# Side-chain recognition between a nanobody and a LysR family regulator

The target was a LysR family transcriptional regulator from Bacillales.

Target sequence: MELRHLESFKVVCEQLHFTKAAELLNIAQPTLSQQIKALEDGIGTPLFDRMGKRIAITEAGHILYEQCIQIFRNLDYAHDAINDLRTMQRGKLVLGVLPCDLDELLTPVMIEFYQEFPNIFSGSIEK

Starting nanobody, numbered sequentially along the chain: EVQLVESGGGLVQAGGSLRLSCVASGITLENGLMAWYRQPPGNERDWVATIKDDYPTYADSVKGRFTVSRDNAKNTLYLQMNSLEPEDTATYYCWDMRRDIWGQGTLVTVSS

Predicted starting complex, target first:
């Protein structure tokens, strides 16, 4: 079960149209069909019901889709948390303007400097 | 603020009918991928029905008895439940599947 195949599965669920889903994923429709079949083969049951020209999500497909939402949310959370860490580190350097480490910030001489040093590490990030 | 609010639940005798409503605010349900789920007491949520555009699908346990529909002008999703059985007792939730937004649920109790 590959993450790329789960992404393709999620888009097919949301479009219920293989050609439209393939366009959104910027891949060929036969490639998308192969990814879905590989996923169905790996799980051992169909995830879609082909009803003539229409596509429906099976009960198994609904179970997997619910889990896919959680998986991609966790990945987004991890990405945001790592970006917050990088932004906090950059903010610390930008506000300092000084090539100083943590020990220099804790010296008594730095106390007066601290009075003008706002707390930029609050982690308030507008999305 | 984005919200889904279910209503229409209550106590009904076996064989009776209820219509549930799910009113959306802050988003439009038009062209949305929407579902109804239910959680029987002490059990996990079960899929009931899904609708995209005007094409609904149903779990086998409710097929023929339940009908899902959408009124885009009222931004409301409906679940018509007929021939209710005690096994239909559950809290019913609407779900915007793409946005992963759940309503608070509405309780349906079917007495024998």
């Amino acid at each position: 079960m590959e993450l790329r195949h789960l992404e393709s599965f999620k888009v097919v669920c949301e479009q219920l149209h293989f050609t439209k889903a393939a366009e959104l994923l910027n891949i060929a429709q036969p490639t998308l069909s192969q990814q879905i079949k590989a996923l169905e083969d790996g799980i051992g049951t169909p995830l879609f019901d082909r009803m003539g020209k229409r596509i429906a999500i099976t009960e198994a497909g609904h179970i997997l889709y619910e889990q896919c939402i959680q998986i991609f949310r966790n990945l987004d959370y991890a990405h945001d948390a790592i970006n917050d860490l990088r932004t906090m580190q950059r903010g610390k350097l930008v506000l300092g303007v000084l090539p100083c480490d943590l020990d220099e910030l804790l010296t008594p001489v730095m106390i007066e400097f601290y009075q003008e040093f706002p707390n930029i590490f609050s982690g308030s990030i507008e999305k | 603020e984005v919200q889904l609010v279910e209503s229409g639940g209550g106590l009904v005798q076996a064989g009776g009918s209820l219509r549930l409503s799910c009113v959306a605010s802050g988003i439009t349900l038009e062209n949305g991928l929407m579902a109804w789920y239910r959680q029987p007491p002490g059990n996990e949520r079960d899929w009931v029905a899904t609708i995209k555009d005007d094409y609904p699908t149903y779990a086998d346990s409710v097929k023929g008895r339940f009908t899902v529909s959408r009124d885009n002008a009222k931004n409301t999703l409906y679940l018509q439940m007929n021939s209710l059985e005690p096994e239909d007792t559950a809290t019913y939730y609407c779900w915007d599947m793409r946005r992963d937004i759940w309503g608070q649920g509405t309780l349906v109790t079917v007495s024998s």

All structures and changes in binding described here were predicted computationally, not measured.

## 1. G32→A and Y55→L

The nanobody's G32, in CDR1, had no consistent contact with the target, while its Y55, in CDR2, lay against target M51 and R54. Replacing them with alanine and leucine was disfavored by the calculation, and the starting sequence remained the working design. The variant could not be placed reliably on the target, and either substitution could have been responsible.

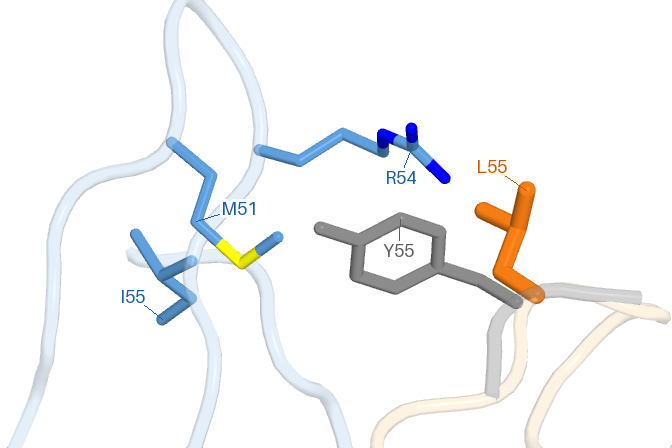
Y55→L beside target M51, R54 and I55, with the old side chain in gray, the new one in orange and target residues in blue. Dashes in these pictures mark polar contacts in a single prediction; some don't hold up in repeat predictions, and the text doesn't count them.

## 2. L33→I

In CDR1, L33 rested against the target's E14. With isoleucine here, predicted binding was greatly reduced, and leucine was retained. No dependable binding arrangement emerged. The two residues are isomers, so shape was the likely issue: isoleucine branches at the β-carbon, crowding the backbone, whereas leucine branches farther out.

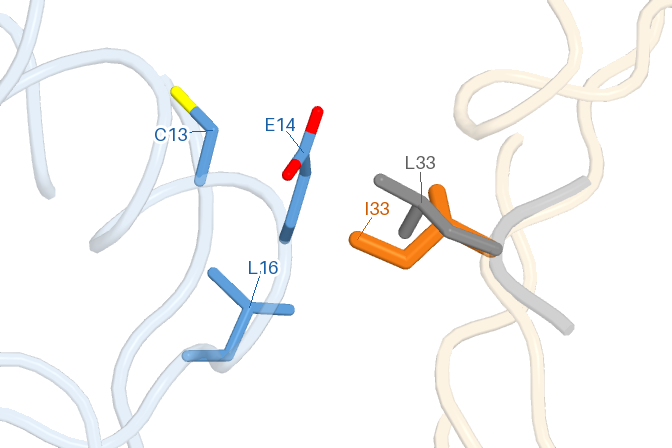
L33→I near target C13, E14 and L16, with the variant superimposed on the earlier design's pose.

## 3. K52→N

The long side chain of K52, in CDR2, touched Q15 and L16 of the target. Asparagine ranked better, and this variant became the working design. N52 kept the L16 contact and gave up Q15. A short, neutral amide may have been easier to accommodate beside a hydrophobic leucine than a flexible, charged lysine.

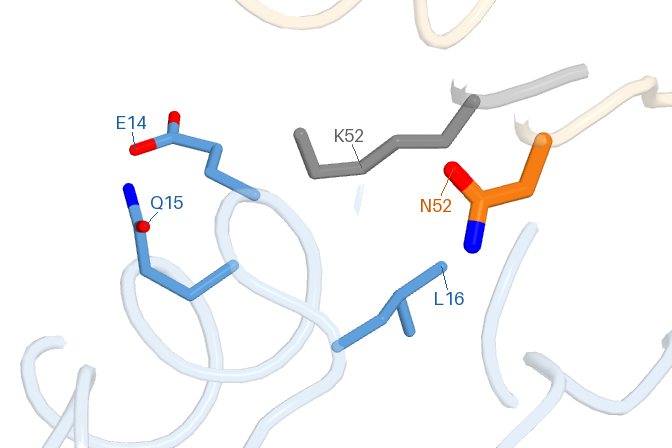
K52→N alongside target E14, Q15 and L16.

## 4. T57→P

T57 of CDR2 only grazed the target's A56. Proline was predicted to impair binding severely and was not kept. The model no longer settled on a reliable complex. Losing so faint a contact hardly explained this; more plausibly, proline's ring and missing amide hydrogen disturbed the nanobody's backbone.

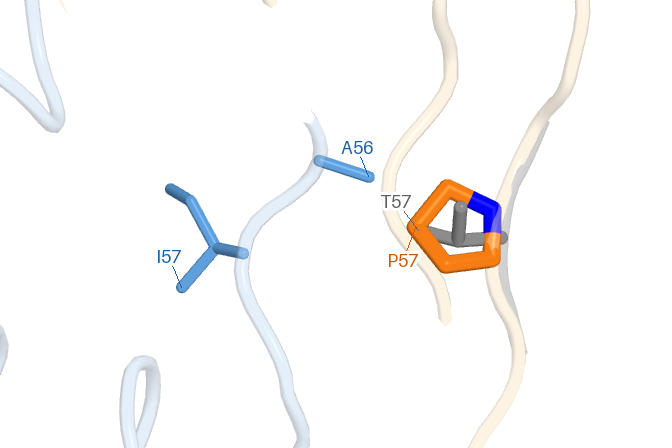
T57→P near target A56 and I57, with the variant overlaid on the earlier design's pose.

## 5. L33→V and N52→K

In the working design, the nanobody's L33 and N52 both touched target L16. Shortening the first to valine while returning the second to lysine ranked far worse, and neither substitution was adopted. The variant's placement was uncertain. Lysine had been the poorer residue in design 3 but had still allowed a defined complex, so suspicion also fell on valine, which is β-branched like isoleucine.

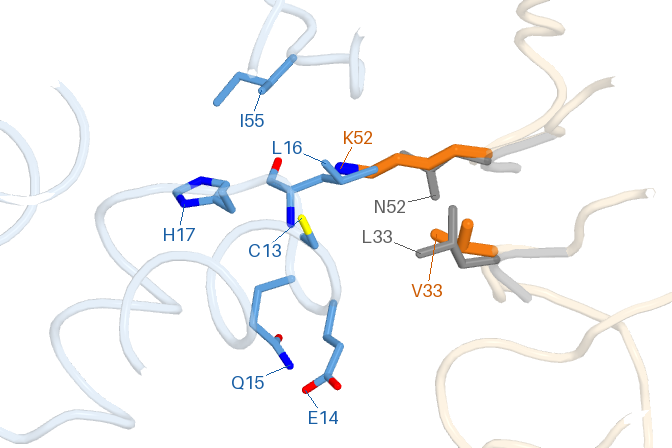
L33→V and N52→K near target C13, E14, Q15 and L16, with the variant superimposed on the earlier design's pose.

## 6. Y55→L and P56→A

These substitutions were neighbors in CDR2, where Y55 met target M51 and R54 and P56 had no lasting target contact. The modelled interface improved, and both were carried forward. L55 touched the same partners as tyrosine, while A56 made no regular contact. Leucine suits methionine and the hydrocarbon stretch of arginine, and removing proline may have let the loop adjust. The credit could not be divided, but leucine, also present in design 1, was evidently acceptable in this setting.

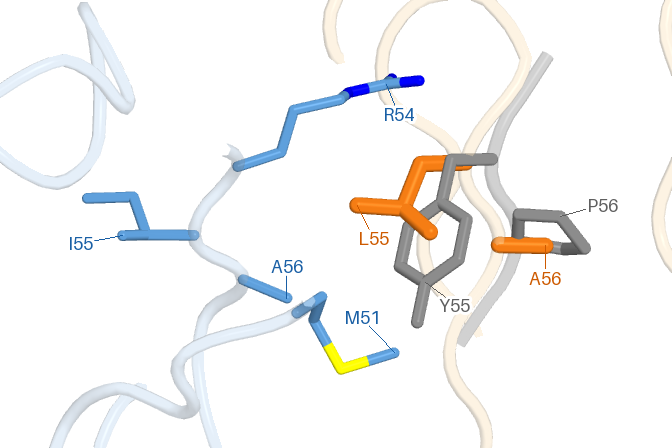
Y55→L and P56→A beside target M51, R54, I55 and A56.

## 7. L33→V and T50→H

The nanobody's L33 now brushed target C13, E14 and L16, and T50 in CDR2 sat against target H62 and hydrogen-bonded to it. The calculation strongly disfavored the valine and histidine pair, so the working design stood. No trustworthy complex was obtained. An imidazole ring may have been too bulky for threonine's place beside H62, although valine at 33 was already suspect.

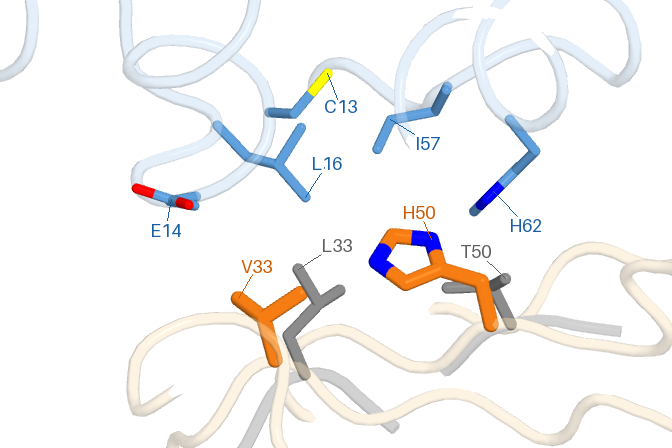
L33→V and T50→H near target C13, E14, L16, I57 and H62.

## 8. L55→V

L55 in CDR2 leaned on the target's M51 and R54. Trimming it to valine made the modelled interface deteriorate sharply, and leucine stayed. V55 still reached both partners, but the neighboring nanobody residue D54 lost its salt bridge to target R54. The shorter, β-branched side chain may have altered how the loop and the arginine lay together, breaking the charge pair indirectly.

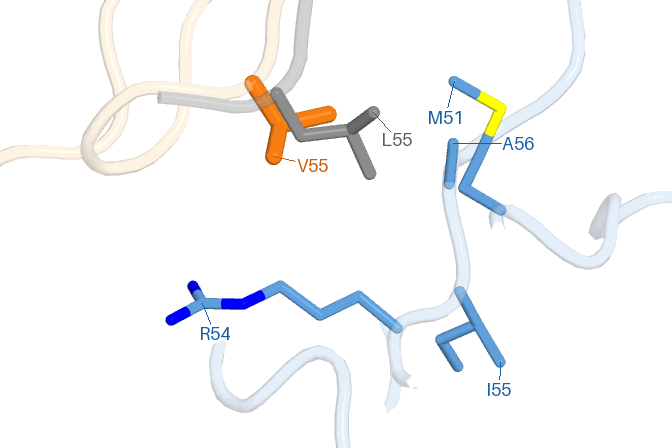
L55→V beside target M51, R54, I55 and A56.

## 9. T28→S

T28, in CDR1, had no persistent contact with the target. With serine, predicted binding was essentially unchanged, and the working design kept threonine. S28 did not engage the target either. Removing a methyl group away from the interface, while preserving the hydroxyl, probably altered little that mattered.

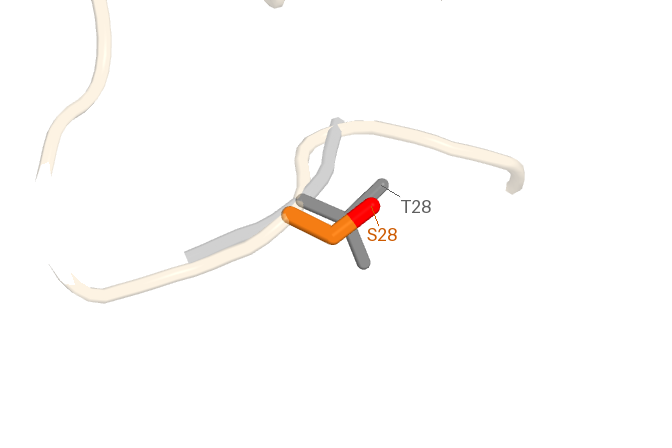
T28→S, with no target residue close enough to be drawn.

## 10. D54→K and L55→A

In CDR2, D54 formed a salt bridge with target R54, and L55 covered target M51 and R54. Lysine and alanine in their places ranked far worse and were discarded. The nanobody's position on the target became uncertain. Both substitutions were plausible causes: lysine put a positive charge where an acid had paired with arginine, and alanine removed most of the hydrophobic surface.

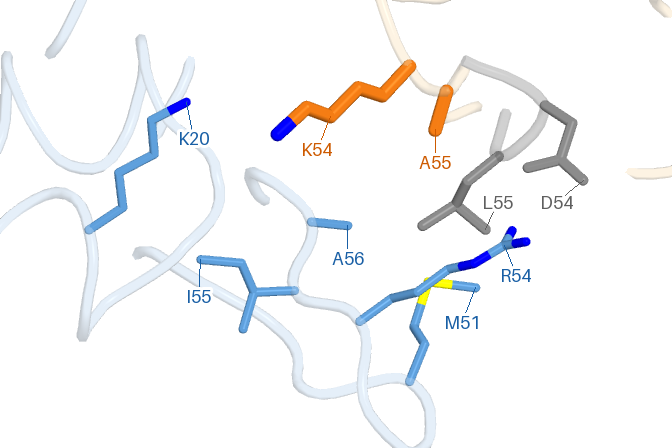
D54→K and L55→A near target K20, M51, R54, I55 and A56.

## 11. D54→P and R98→Y

Besides the salt bridge from CDR2's D54 to target R54, this design involved R98 in CDR3, which lay along target E14 and hydrogen-bonded to its backbone. Predicted binding was much reduced with proline and tyrosine, and neither was retained. P54 still touched R54, and Y98 still touched E14, but both polar interactions were gone. Nonpolar contact apparently did not compensate, and proline may also have strained the loop.

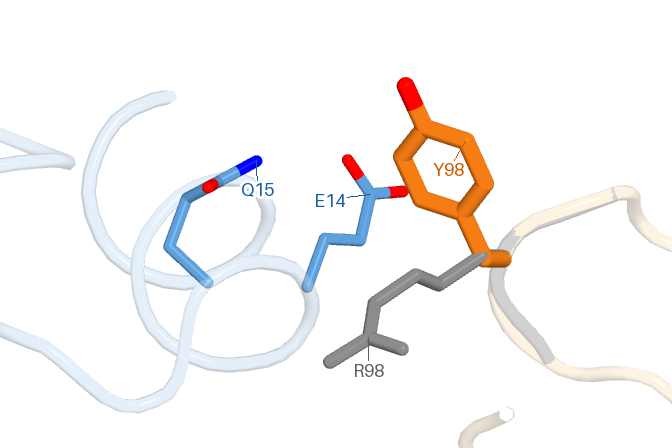
R98→Y near target E14 and Q15, with the old binder overlaid on the new pose.

## 12. N52→K and L55→Y

This design restored the original residues at two CDR2 positions. N52 had been touching target L16 and hydrogen-bonding through the backbone to target R54, while L55 met target M51 and R54. The reversal was strongly disfavored by the calculation and was dropped.

K52 touched Q15 and L16 without the hydrogen bond, Y55 kept leucine's partners, and the nanobody shifted on the target. Even relief of a like-charge approach between framework D60 and target E59 did not rescue it. Only A56 distinguished this variant from the start, suggesting that the earlier gains depended on the smaller residues at 52 and 55, not on alanine alone.

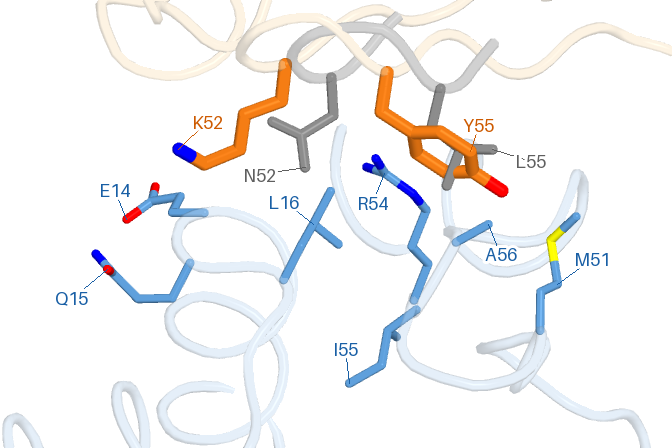
N52→K and L55→Y among target Q15, L16, M51 and R54.

## 13. W95→K and D100→Q

In CDR3, W95 lay against the target's Y65, and D100 formed a salt bridge with target R73. Lysine and glutamine were together predicted to improve binding, and the variant became the working design.

K95 formed a salt bridge with target E66. Q100 gave up R73 but hydrogen-bonded to Y65 and rested against I69, all on the target. Framework Y37 also gained contact with E66, including a hydrogen bond. Removing the bulky indole may have opened room for polar groups to gather around this glutamate, though neither substitution was tested alone.

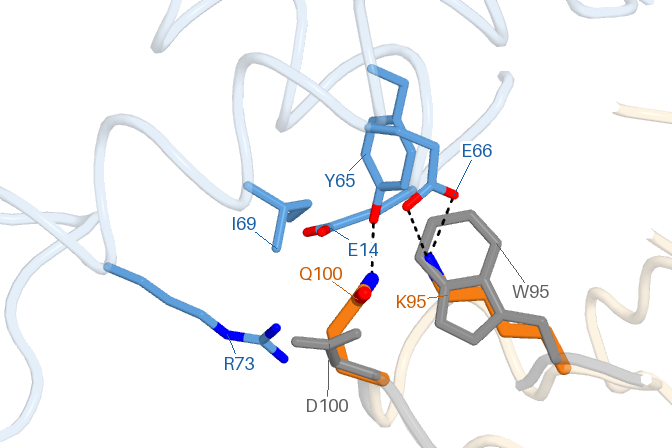
W95→K and D100→Q near target Y65, E66, I69 and R73.

## 14. R98→L

R98 in CDR3 still ran alongside target E14, hydrogen-bonding to its backbone. Leucine ranked about the same, and arginine was left in place. L98 preserved the contact without the hydrogen bond. The bond and the positive charge therefore seemed dispensable here, or were offset by leucine's nonpolar surface. In hindsight, this cast more suspicion on the loss of D54 in design 11, although tyrosine might have behaved differently from leucine.

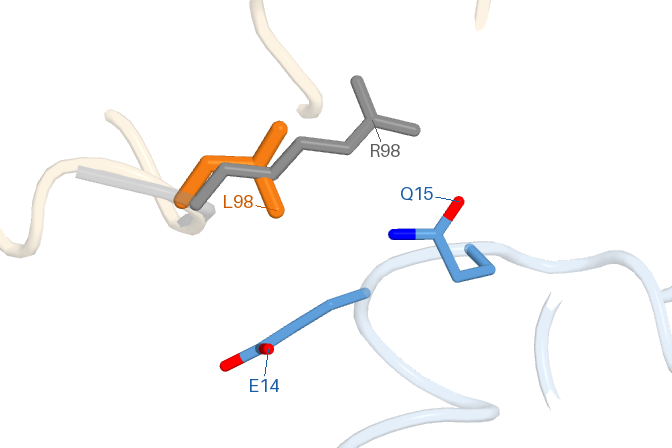
R98→L beside target E14 and Q15.

## 15. Q100→I

The CDR3 residue Q100 hydrogen-bonded to target Y65 and touched target I69. On substitution with isoleucine, the modelled interface deteriorated, so glutamine was kept. I100 maintained the I69 contact, but its side chain could not hydrogen-bond, and the nanobody's M97 lost contact with target H62. Glutamine's amide may have helped to hold CDR3 in register along the target's helix.

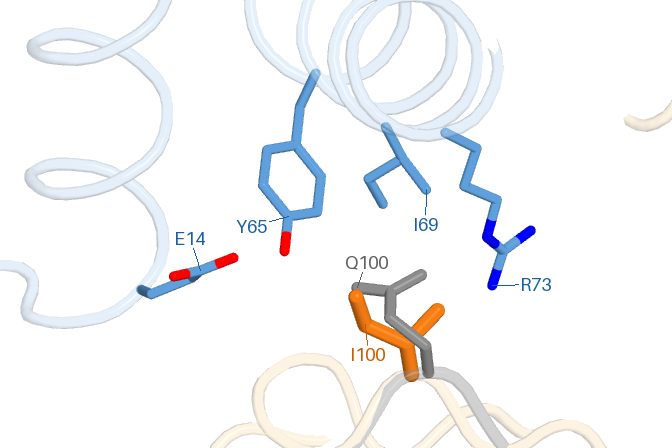
Q100→I near target E14, Y65, I69 and R73.

## 16. L33→G and K95→Y

L33 in CDR1 sat against target L16, and K95 in CDR3 was paired with target E66. Glycine and tyrosine at these positions ranked far worse, leaving the working design as it was.

G33 scarcely reached L16. Y95 lay against target Y65 and hydrogen-bonded to it, and Q100 gained a hydrogen bond to target E14. However, E66 lost both its salt bridge and its hydrogen bond from Y37, while the nanobody's T50 and M97 no longer nestled against target H62. The new bonds were apparently a poor exchange for the interactions around E66 and H62.

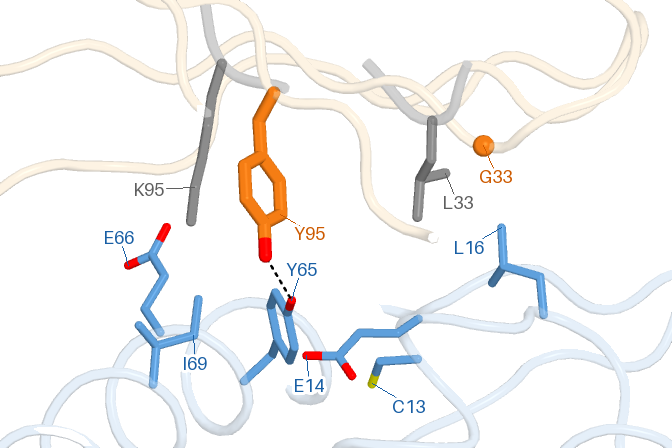
L33→G and K95→Y near target L16, Y65, E66 and I69.

## 17. K95→R and R98→H

Both substitutions fell in CDR3, where K95 formed the salt bridge to target E66 and R98 touched target E14 and bonded to its backbone. The pair was predicted to impair binding greatly and was not adopted. R95 kept the salt bridge, and H98 kept the hydrogen bond but no longer lay against E14. The contacts did not readily explain so large a decline. The lost packing or arginine's broader head may have contributed.

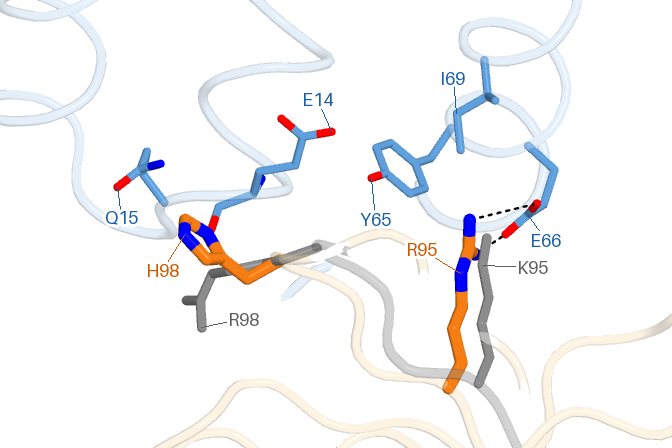
K95→R and R98→H near target E14, Q15, Y65 and E66.

## 18. N52→D

N52 of CDR2 rested on the target's L16. Aspartate, almost identical in shape, reduced predicted binding, and asparagine remained. D52 touched L16 as before, which pointed to charge as the likely cause. A carboxylate is costly to shield from water beside a leucine, and lysine's poorer showing here also fitted a preference for a neutral residue.

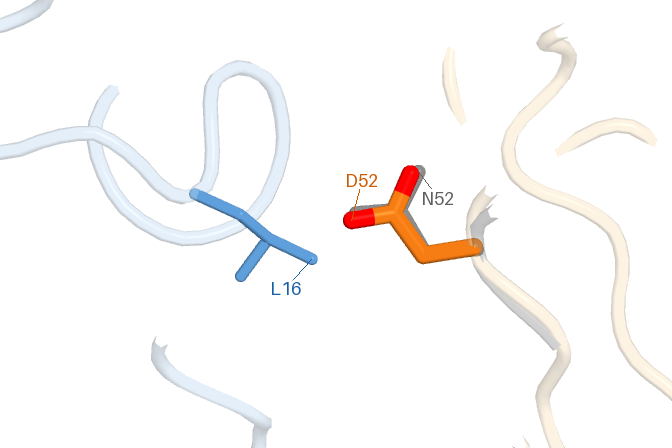
N52→D beside target L16.

## 19. L33→W and D54→E

These substitutions enlarged CDR1's L33, which touched target L16, and lengthened CDR2's D54, the salt-bridge partner of target R54. The modelled interface deteriorated markedly, and neither was kept.

W33 reached target C13, E14, I57 and Y65 in place of L16, while E54 only skimmed R54 and formed no salt bridge. The nanobody's T50 and M97 lost their packing against target H62, and M97 lost its backbone hydrogen bond to Y65. Tryptophan may have wedged the surfaces apart, and glutamate may have been too long to pair well despite its charge.

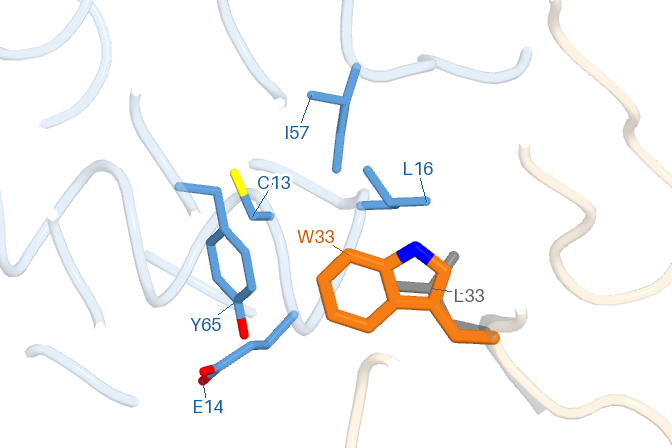
L33→W near target C13, E14, L16, I57 and Y65.

## The resulting nanobody

Design 13 was the best overall. It carried K52→N, Y55→L, P56→A, W95→K and D100→Q, ranked far better than the start, and had a confidently predicted interface.

Final sequence: EVQLVESGGGLVQAGGSLRLSCVASGITLENGLMAWYRQPPGNERDWVATINDDLATYADSVKGRFTVSRDNAKNTLYLQMNSLEPEDTATYYCKDMRRQIWGQGTLVTVSS

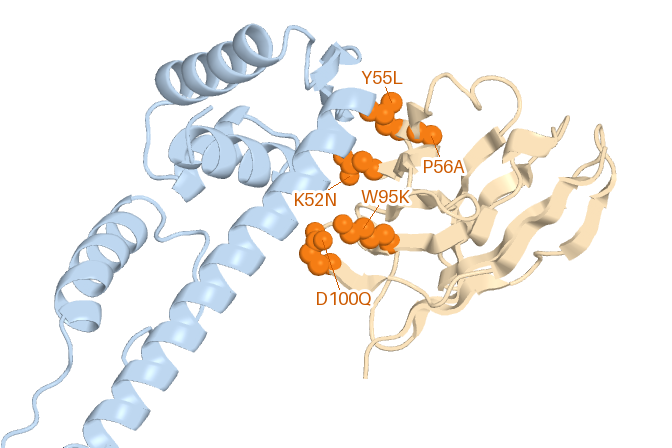
The final complex, with the target in pale blue, the nanobody in pale orange and the side chains that differ from the start as orange spheres.

## What the predictions favored

Along the target helix bearing H62, Y65, E66 and I69, the predictions favored a mixture of close packing and polar pairing. The nanobody's W47 and T50 lay against H62 and hydrogen-bonded to it, and M97 spanned H62 and Y65, with a backbone hydrogen bond to the tyrosine. Lysine at 95 and tyrosine at 37 engaged E66, while glutamine at 100 served Y65 and I69 better than isoleucine did. Y37, W47 and M97 were never varied, so their roles rested on the modelled contacts alone.

At target M51 and R54, the favored combination was a short acid, D54, next to a hydrophobic leucine, L55. Every design that broke this salt bridge ranked far worse. Beside target L16, the calculation preferred a small neutral amide at nanobody position 52 and leucine at 33. Every replacement of that leucine accompanied a large decline, though only isoleucine was tested alone. Position 98, against target E14, accepted either arginine or leucine, and position 28 tolerated serine.

The predictions argued against charge at 52, β-branching at 33 or 55, proline at 57, and larger side chains that reached new partners while the packing around target H62 was lost.